Substitutions in a nanobody against a DUF3024 protein from Aliivibrio

The target was a DUF3024 domain-containing protein from Aliivibrio, and the sequence used may represent just one domain of it. The site spanned helices, strands and loops, combining nonpolar patches, charged side chains and exposed backbone. Every structure and every statement about binding here came from computation, not measurement.

Target sequence: MAFSEFELKRYGKVIEDFLVVHRPPIELRVQVDISYRIDGQSIEIFELRPVWNDPTKITECSIAKATYVKSKNEWKIYWMKSDFKWHSYEPVQSVKELSSFTETVAADEYSCFWG

Starting nanobody (VHH), 118 residues: EVQLVESGGGLVQAGGSLRLSCAASGSIGFIWLSRWYRQAPGKQRELVASIIWSGKTNYVDSVKGRFTISRDNAENTLYLQMNSLKPEDTAVYYCWDRILREDWSDYWGQGTQVTVSS

A model of the two together, with the target as the first chain:
């Protein structure tokens, strides 16, 4: 199931507002940047980094994911552990609003998302 | 190389105030994220406050309204203004910076003791 065009615009705006605060200055983005993608009912935030000694190649480093659960009208929050798997974010497992997800990632009270 | 040095700790009575400083020196690149952590005896180190280069701050609930994090970009100095101090604020306070030079690197200070007497 995919989000509607209206939902894509609404949710995209929430994430873009988060990115305005967290992305490095434009002149440094060739070294590291932060972006997002919408995949099905999930929104993922990740870092972009050039491959070591090959700046023409870019890797994605997963940070956080929010998955919409329609039956409960809520967003489940996940983080990427060192095992390279998504794990439920135990301190705040779900939120009602997508903006609460971005606030949770920004606060990073347990140093899980940014390290 | 980058070095972080904390100062401003000490002994203070409950209800008092202290201002911690963390001076960054050396070949400083771009400081993206700064944090204060604290560690009480026998406990795990915990986040206290953070500030991102764009100026957005975050605080843990236990210090909201009492502590203020700030940074002087001209002096590369991070601050923590601590007001209405309580005995449970007693800990070693550490500054932490995530800095971009060639890649992201994390730097820790050595810590400064804060003791709040009842």

Residues were numbered sequentially along each chain, not by an antibody scheme. In the starting model, the nanobody's CDR1 and CDR2 loops met the target between V21 and L28, CDR3 reached toward target V32 and R49, and all three loops joined framework residues in touching the target's final stretch, A107 to G115. Each candidate carried one substitution in the running best, initially the starting nanobody, and was compared with it.

The first candidate changed Y to A at position 59, in CDR2, and was a much poorer predicted binder. Y59 had made no consistent contact with the target, yet with alanine no reliable complex could be modelled. Contacts did not explain this, though the ring may have supported the nanobody's own fold.

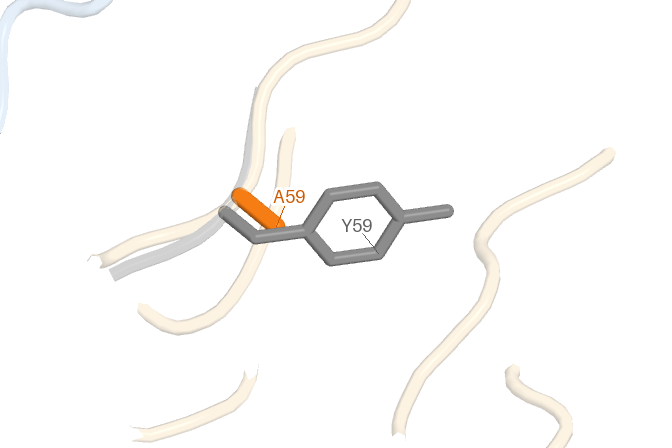
Y to A at position 59, with no target residue near enough to draw; close-ups show the old side chain in gray, the new one in orange and target residues in blue. Only one of the repeated predictions is pictured each time, with dashes for its possible hydrogen bonds; the text counts only contacts that most of the models share.

Changing F to W at position 30, in CDR1, was predicted to diminish binding greatly. The phenyl ring had rested against target P25 and L28, whereas the tryptophan variant had no dependable placement. The larger indole may have been a poor match for this nonpolar patch.

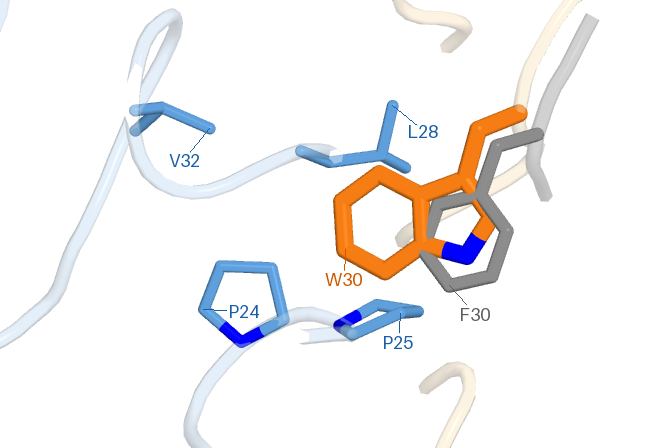
F to W at position 30, with target P24, P25, L28 and V32.

Next came K to P at position 56, in CDR2, which gave a far poorer predicted binder. The lysine had lain against target V21, as the hydrocarbon part of its side chain allows. With proline, the binding mode was uncertain. Proline has less reach and restricts the backbone, so it may have distorted the loop.

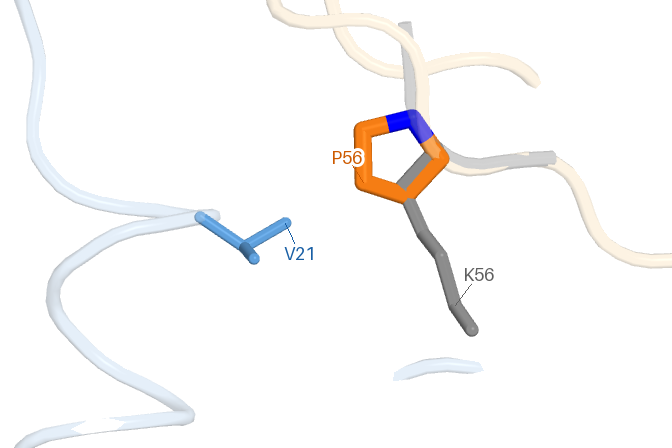
K to P at position 56 near target V21, with the variant laid onto the earlier design's pose.

Substituting R to S at position 98, in CDR3, sharply diminished predicted binding. The arginine had donated a hydrogen bond to the backbone of target W114, and the variant found no convincing pose. Serine can also donate hydrogen bonds, but was probably too short to span the gap.

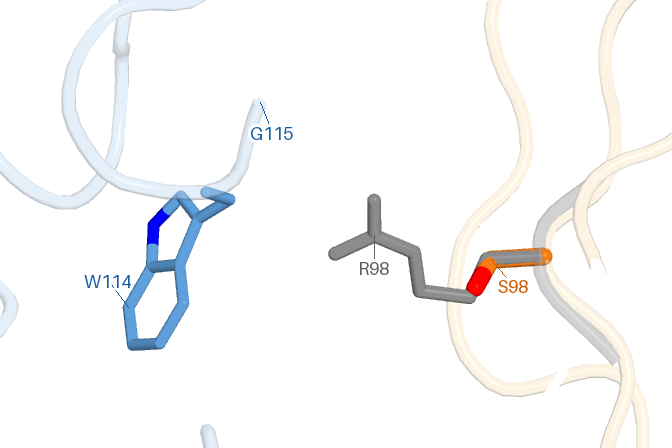
R to S at position 98 near target W114 and G115, with the variant laid onto the earlier design's pose.

The candidate with W to Y at position 32, in CDR1, was a much poorer predicted binder. The tryptophan had hydrogen-bonded to the backbone of target H22 while nestling against target I34 and W114. Tyrosine yielded no trustworthy complex. It is also an aromatic donor, but its smaller ring and differently placed polar group probably could not do both jobs.

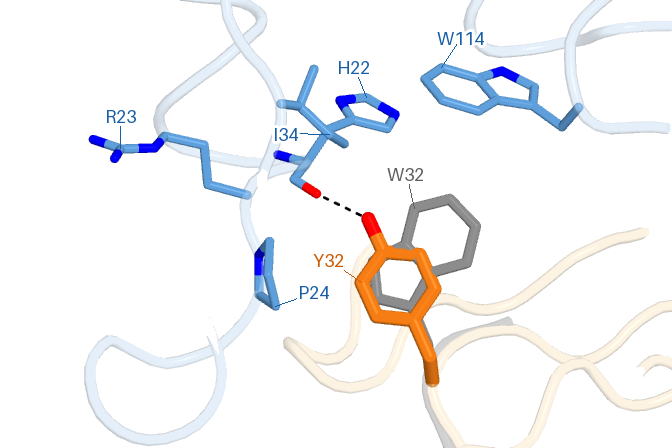
W to Y at position 32, with target H22, R23, P24, I34 and W114.

With I to T at position 52, in CDR2, predicted binding fell steeply. The isoleucine had leaned on target H22, and the threonine variant could not be placed with confidence. Threonine keeps the branched shape but is smaller and more polar, which suggested that this contact depended on nonpolar bulk.

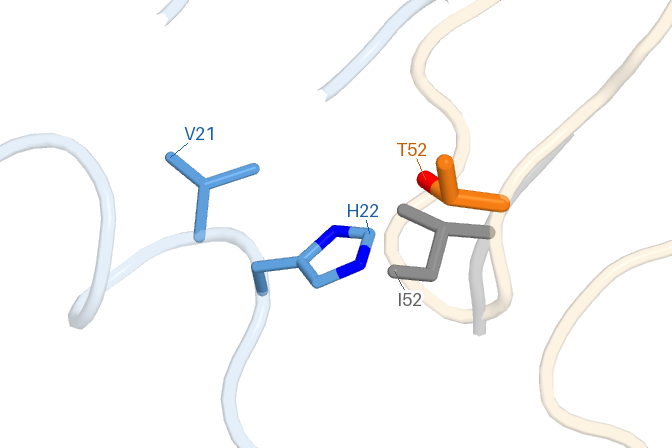
I to T at position 52, with target V21 and H22.

Also in CDR2, S to T at position 54 was predicted to diminish binding greatly. Threonine kept the serine's hydrogen bond to the backbone of target V21 and added packing against that residue. Elsewhere, however, nanobody R35 lost its hydrogen bond to the backbone of target G115. The extra methyl group may have nudged the whole nanobody, trading a local gain for a distant loss.

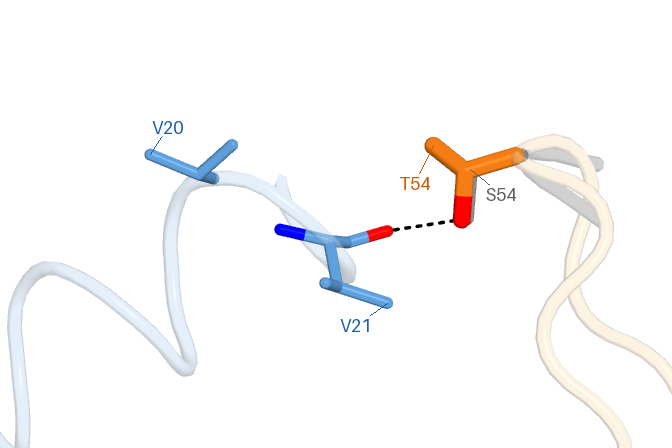
S to T at position 54, with target V20 and V21.

Returning to CDR3, R to T at position 98 produced a far poorer predicted binder. No reliable pose replaced the one in which arginine bonded to the backbone of target W114. Like serine, threonine offered a hydroxyl close to the main chain, presumably no substitute for a long, charged donor.

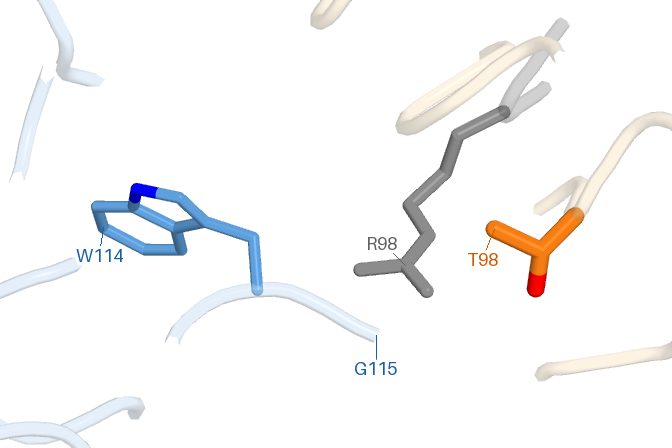
R to T at position 98, with target W114 and G115.

Exchanging R to K at position 35, in CDR1, greatly diminished predicted binding. The arginine had formed a salt bridge with target D108 and a hydrogen bond to the backbone of target G115. Lysine preserved the charge, but its complex was left unresolved. Arginine's flat guanidinium group can donate in several directions at once, and that geometry seemed to matter.

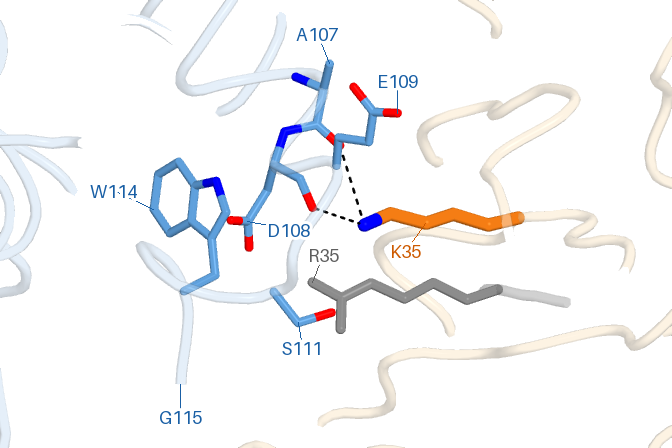
R to K at position 35, with target A107, D108, E109, S111, W114 and G115.

The candidate carrying N to H at position 58, in CDR2, was a much better predicted binder. Asparagine had rested against target A107. Histidine retained that contact, extended the packing to target E109 and hydrogen-bonded to it. The imidazole apparently suited this spot by offering both a flat surface and a donor for the acidic side chain. This candidate became the running best, and H58 was carried forward.

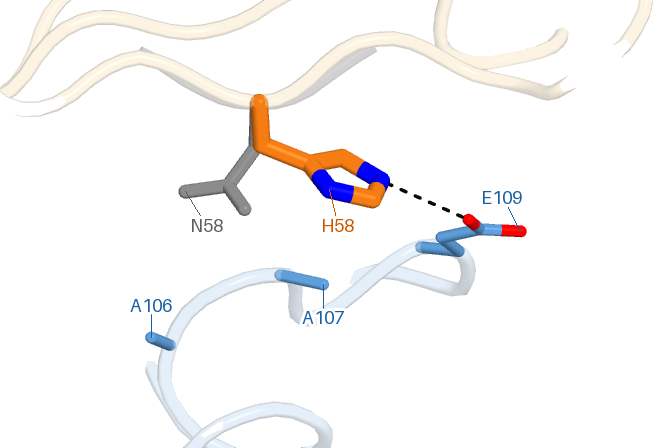
N to H at position 58, with target A106, A107 and E109.

On that background, W to I at position 104, in CDR3, was predicted to diminish binding greatly. Isoleucine touched target V32 and R49, as tryptophan had, but other contacts shifted. Nanobody W32 traded packing on target H22 and W114 for target P24 and V32, and nanobody W53 gained contact with target R23. Nanobody R35 lost its bond to the backbone of target G115. The broad indole, well suited to lying against an arginine, may have helped hold the whole interface in register.

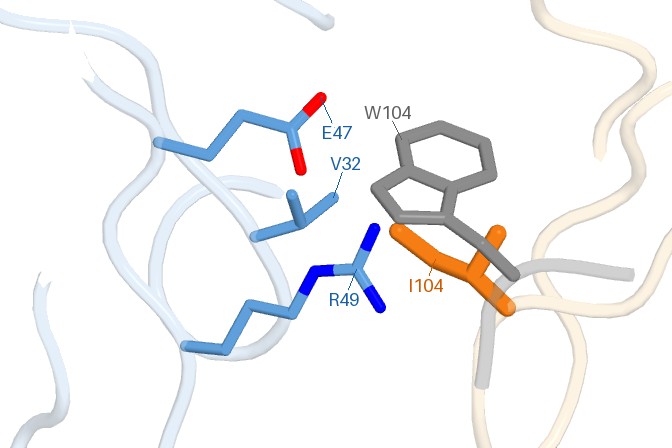
W to I at position 104, with target V32, E47 and R49.

Replacing D to G at position 103, in CDR3, gave a better predicted binder. The aspartate had formed a salt bridge with target R49 in the running best, whereas glycine only grazed target Q31. Its neighbors gained, however: the backbone of nanobody E102 hydrogen-bonded to target Q31, and nanobody W104 to target E47. Glycine's flexibility may have let the loop settle in a way that outweighed the salt bridge. G103 joined H58 in the running best.

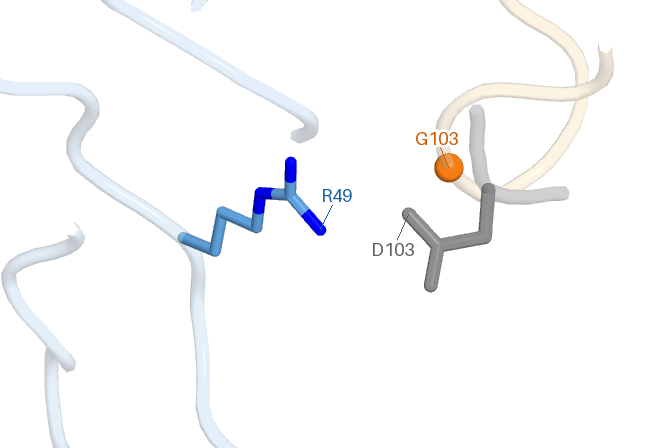
D to G at position 103, with target R49.

The following candidate, R to S at position 35, was a far poorer predicted binder. In the running best, this CDR1 arginine bonded to target S111 as well as D108 and the G115 backbone. The serine variant had no credible pose, probably because a short, neutral side chain could not bridge those partners.

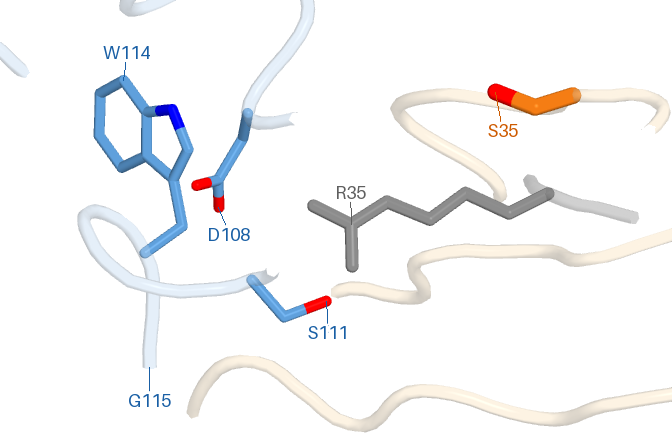
R to S at position 35, with target D108, S111, W114 and G115.

Predicted binding dropped sharply with E to K at position 102, in CDR3. The glutamate's backbone had hydrogen-bonded to target Q31, which the lysine merely brushed, while nanobody R98 gained packing on target W114. Since the lost bond came from the main chain, the charge reversal probably acted indirectly, perhaps by changing the loop's shape.

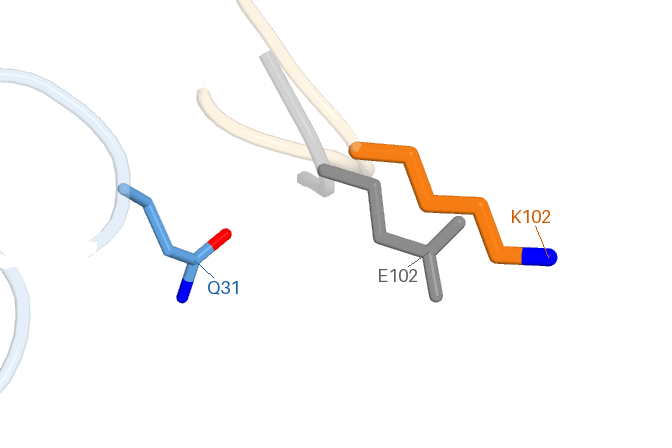
E to K at position 102, with target Q31.

Changing R to G at position 35, in CDR1, was predicted to diminish binding. The arginine's bonds to target D108, S111 and G115 vanished, glycine made no lasting contact, and the nanobody adopted a different pose. The loss was less severe than with lysine or serine, but it described another binding arrangement and so did not show that the original one tolerated glycine.

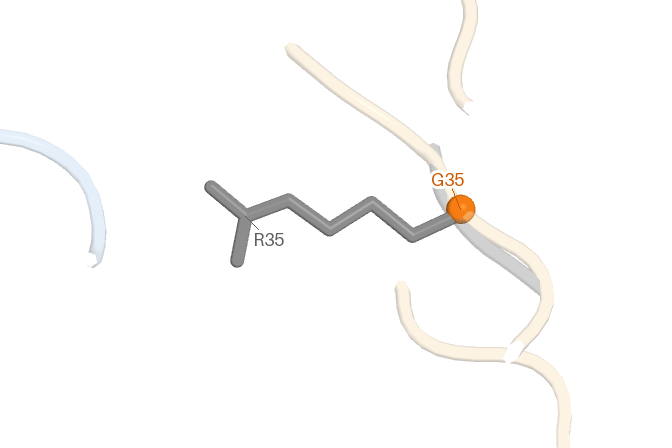
R to G at position 35, with the old binder laid onto the new pose and no target residue near enough to draw.

Another CDR1 candidate, F to R at position 30, was a much poorer predicted binder. Phenylalanine had covered target P25 and L28, and with arginine no pose was well supported. A flexible, charged side chain was probably ill suited to those hydrocarbon surfaces.

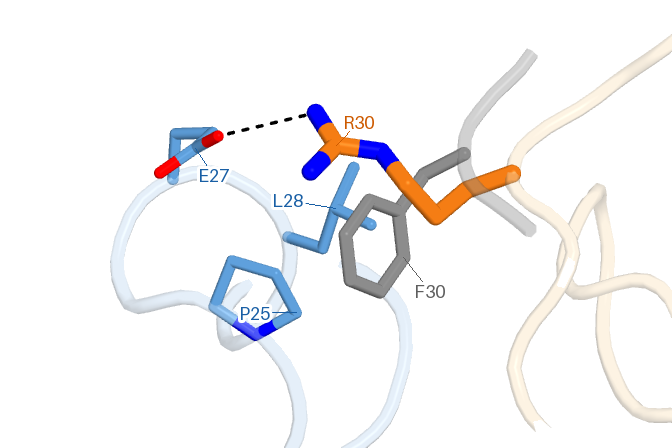
F to R at position 30, with target P25, E27 and L28.

The substitution F to L at position 30 was predicted to diminish binding greatly. Leucine was nonpolar, like the ring that had met target P25 and L28, yet it gave no reliable complex. Taken with tryptophan and arginine, this suggested that the patch favored the particular size and flat shape of phenylalanine, beyond hydrophobicity alone.

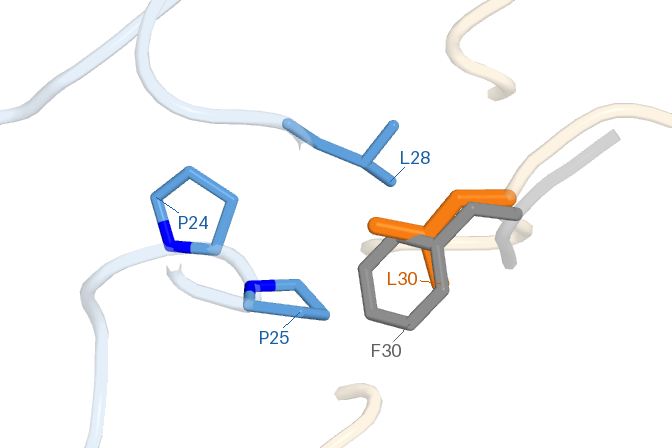
F to L at position 30, with target P24, P25 and L28.

In CDR3, D to I at position 106 was predicted to boost binding. Aspartate had had no steady partner, whereas isoleucine packed against target G115. Nanobody L33 and target W114 came into contact, and nanobody R98 gained a salt bridge with target E47, although it also approached the like-charged target R49. Packing was lost between nanobody S54, V60 and L100 and target V21, E109 and L28, respectively. Glycine leaves its backbone exposed, so covering it with a nonpolar group plausibly helped, and removing the acid may have freed R98 to pair with the target. I106 was kept in the running best.

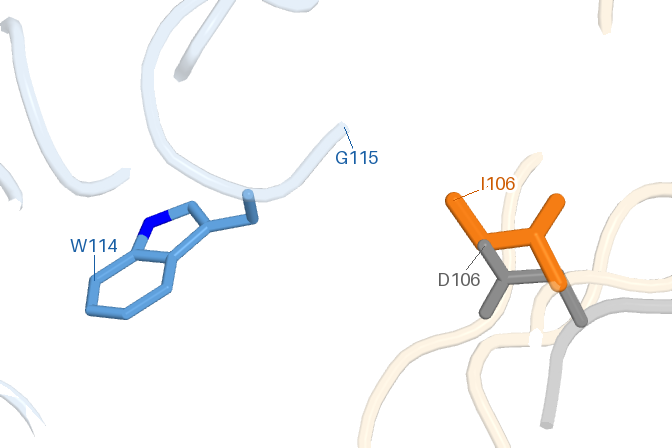
D to I at position 106, with target W114 and G115.

The candidate with R to W at position 98 was a far poorer predicted binder. This CDR3 arginine now paired with target E47 and both packed against target W114 and bonded to its backbone. Tryptophan left the complex without a dependable model. It supplied bulk but no charge and, like serine and threonine, apparently could not replace arginine's long polar reach.

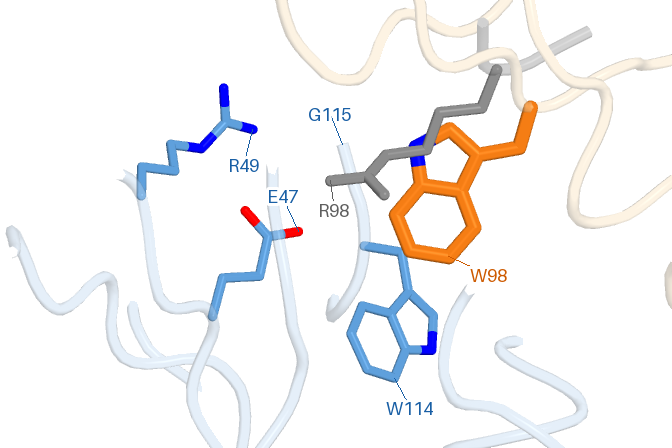
R to W at position 98, with target E47, R49, W114 and G115.

The best design overall combined N to H at position 58, D to G at position 103 and D to I at position 106. It was a much better predicted binder than the starting nanobody, and its interface was modelled with confidence.

Final nanobody: EVQLVESGGGLVQAGGSLRLSCAASGSIGFIWLSRWYRQAPGKQRELVASIIWSGKTHYVDSVKGRFTISRDNAENTLYLQMNSLKPEDTAVYYCWDRILREGWSIYWGQGTQVTVSS

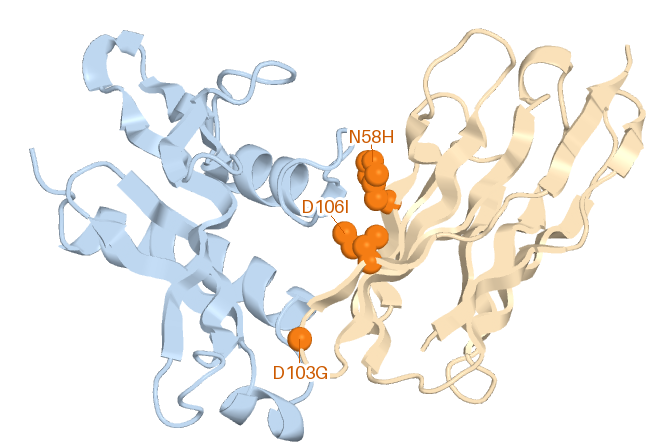
The whole final complex, with the target in pale blue, the nanobody in pale orange and side chains that differ from the start as orange spheres.

For this target, the predictions favored a binder that gripped the final stretch with long polar side chains: R35 for target D108, S111 and G115, R98 for target W114 and E47, and H58 for target A107 and E109. They also favored shape-matched nonpolar groups, namely F30 on target P25 and L28, W32 among target H22, I34 and W114, I52 on target H22, W104 on target V32 and R49, and I106 on target G115. Beside target V21, they preferred a small hydroxyl at nanobody position 54 and lysine over proline at 56, while CDR3 did better with a flexible glycine at 103. Nanobody Y37 and W53 also formed hydrogen bonds to the target, but were never varied.

The predictions argued against replacing either arginine, resizing the interface aromatics, adding polarity at nanobody position 52 or reversing the charge at 102. Even conservative substitutions could be costly, as could stripping the ring from nanobody Y59, which had no steady contact with the target.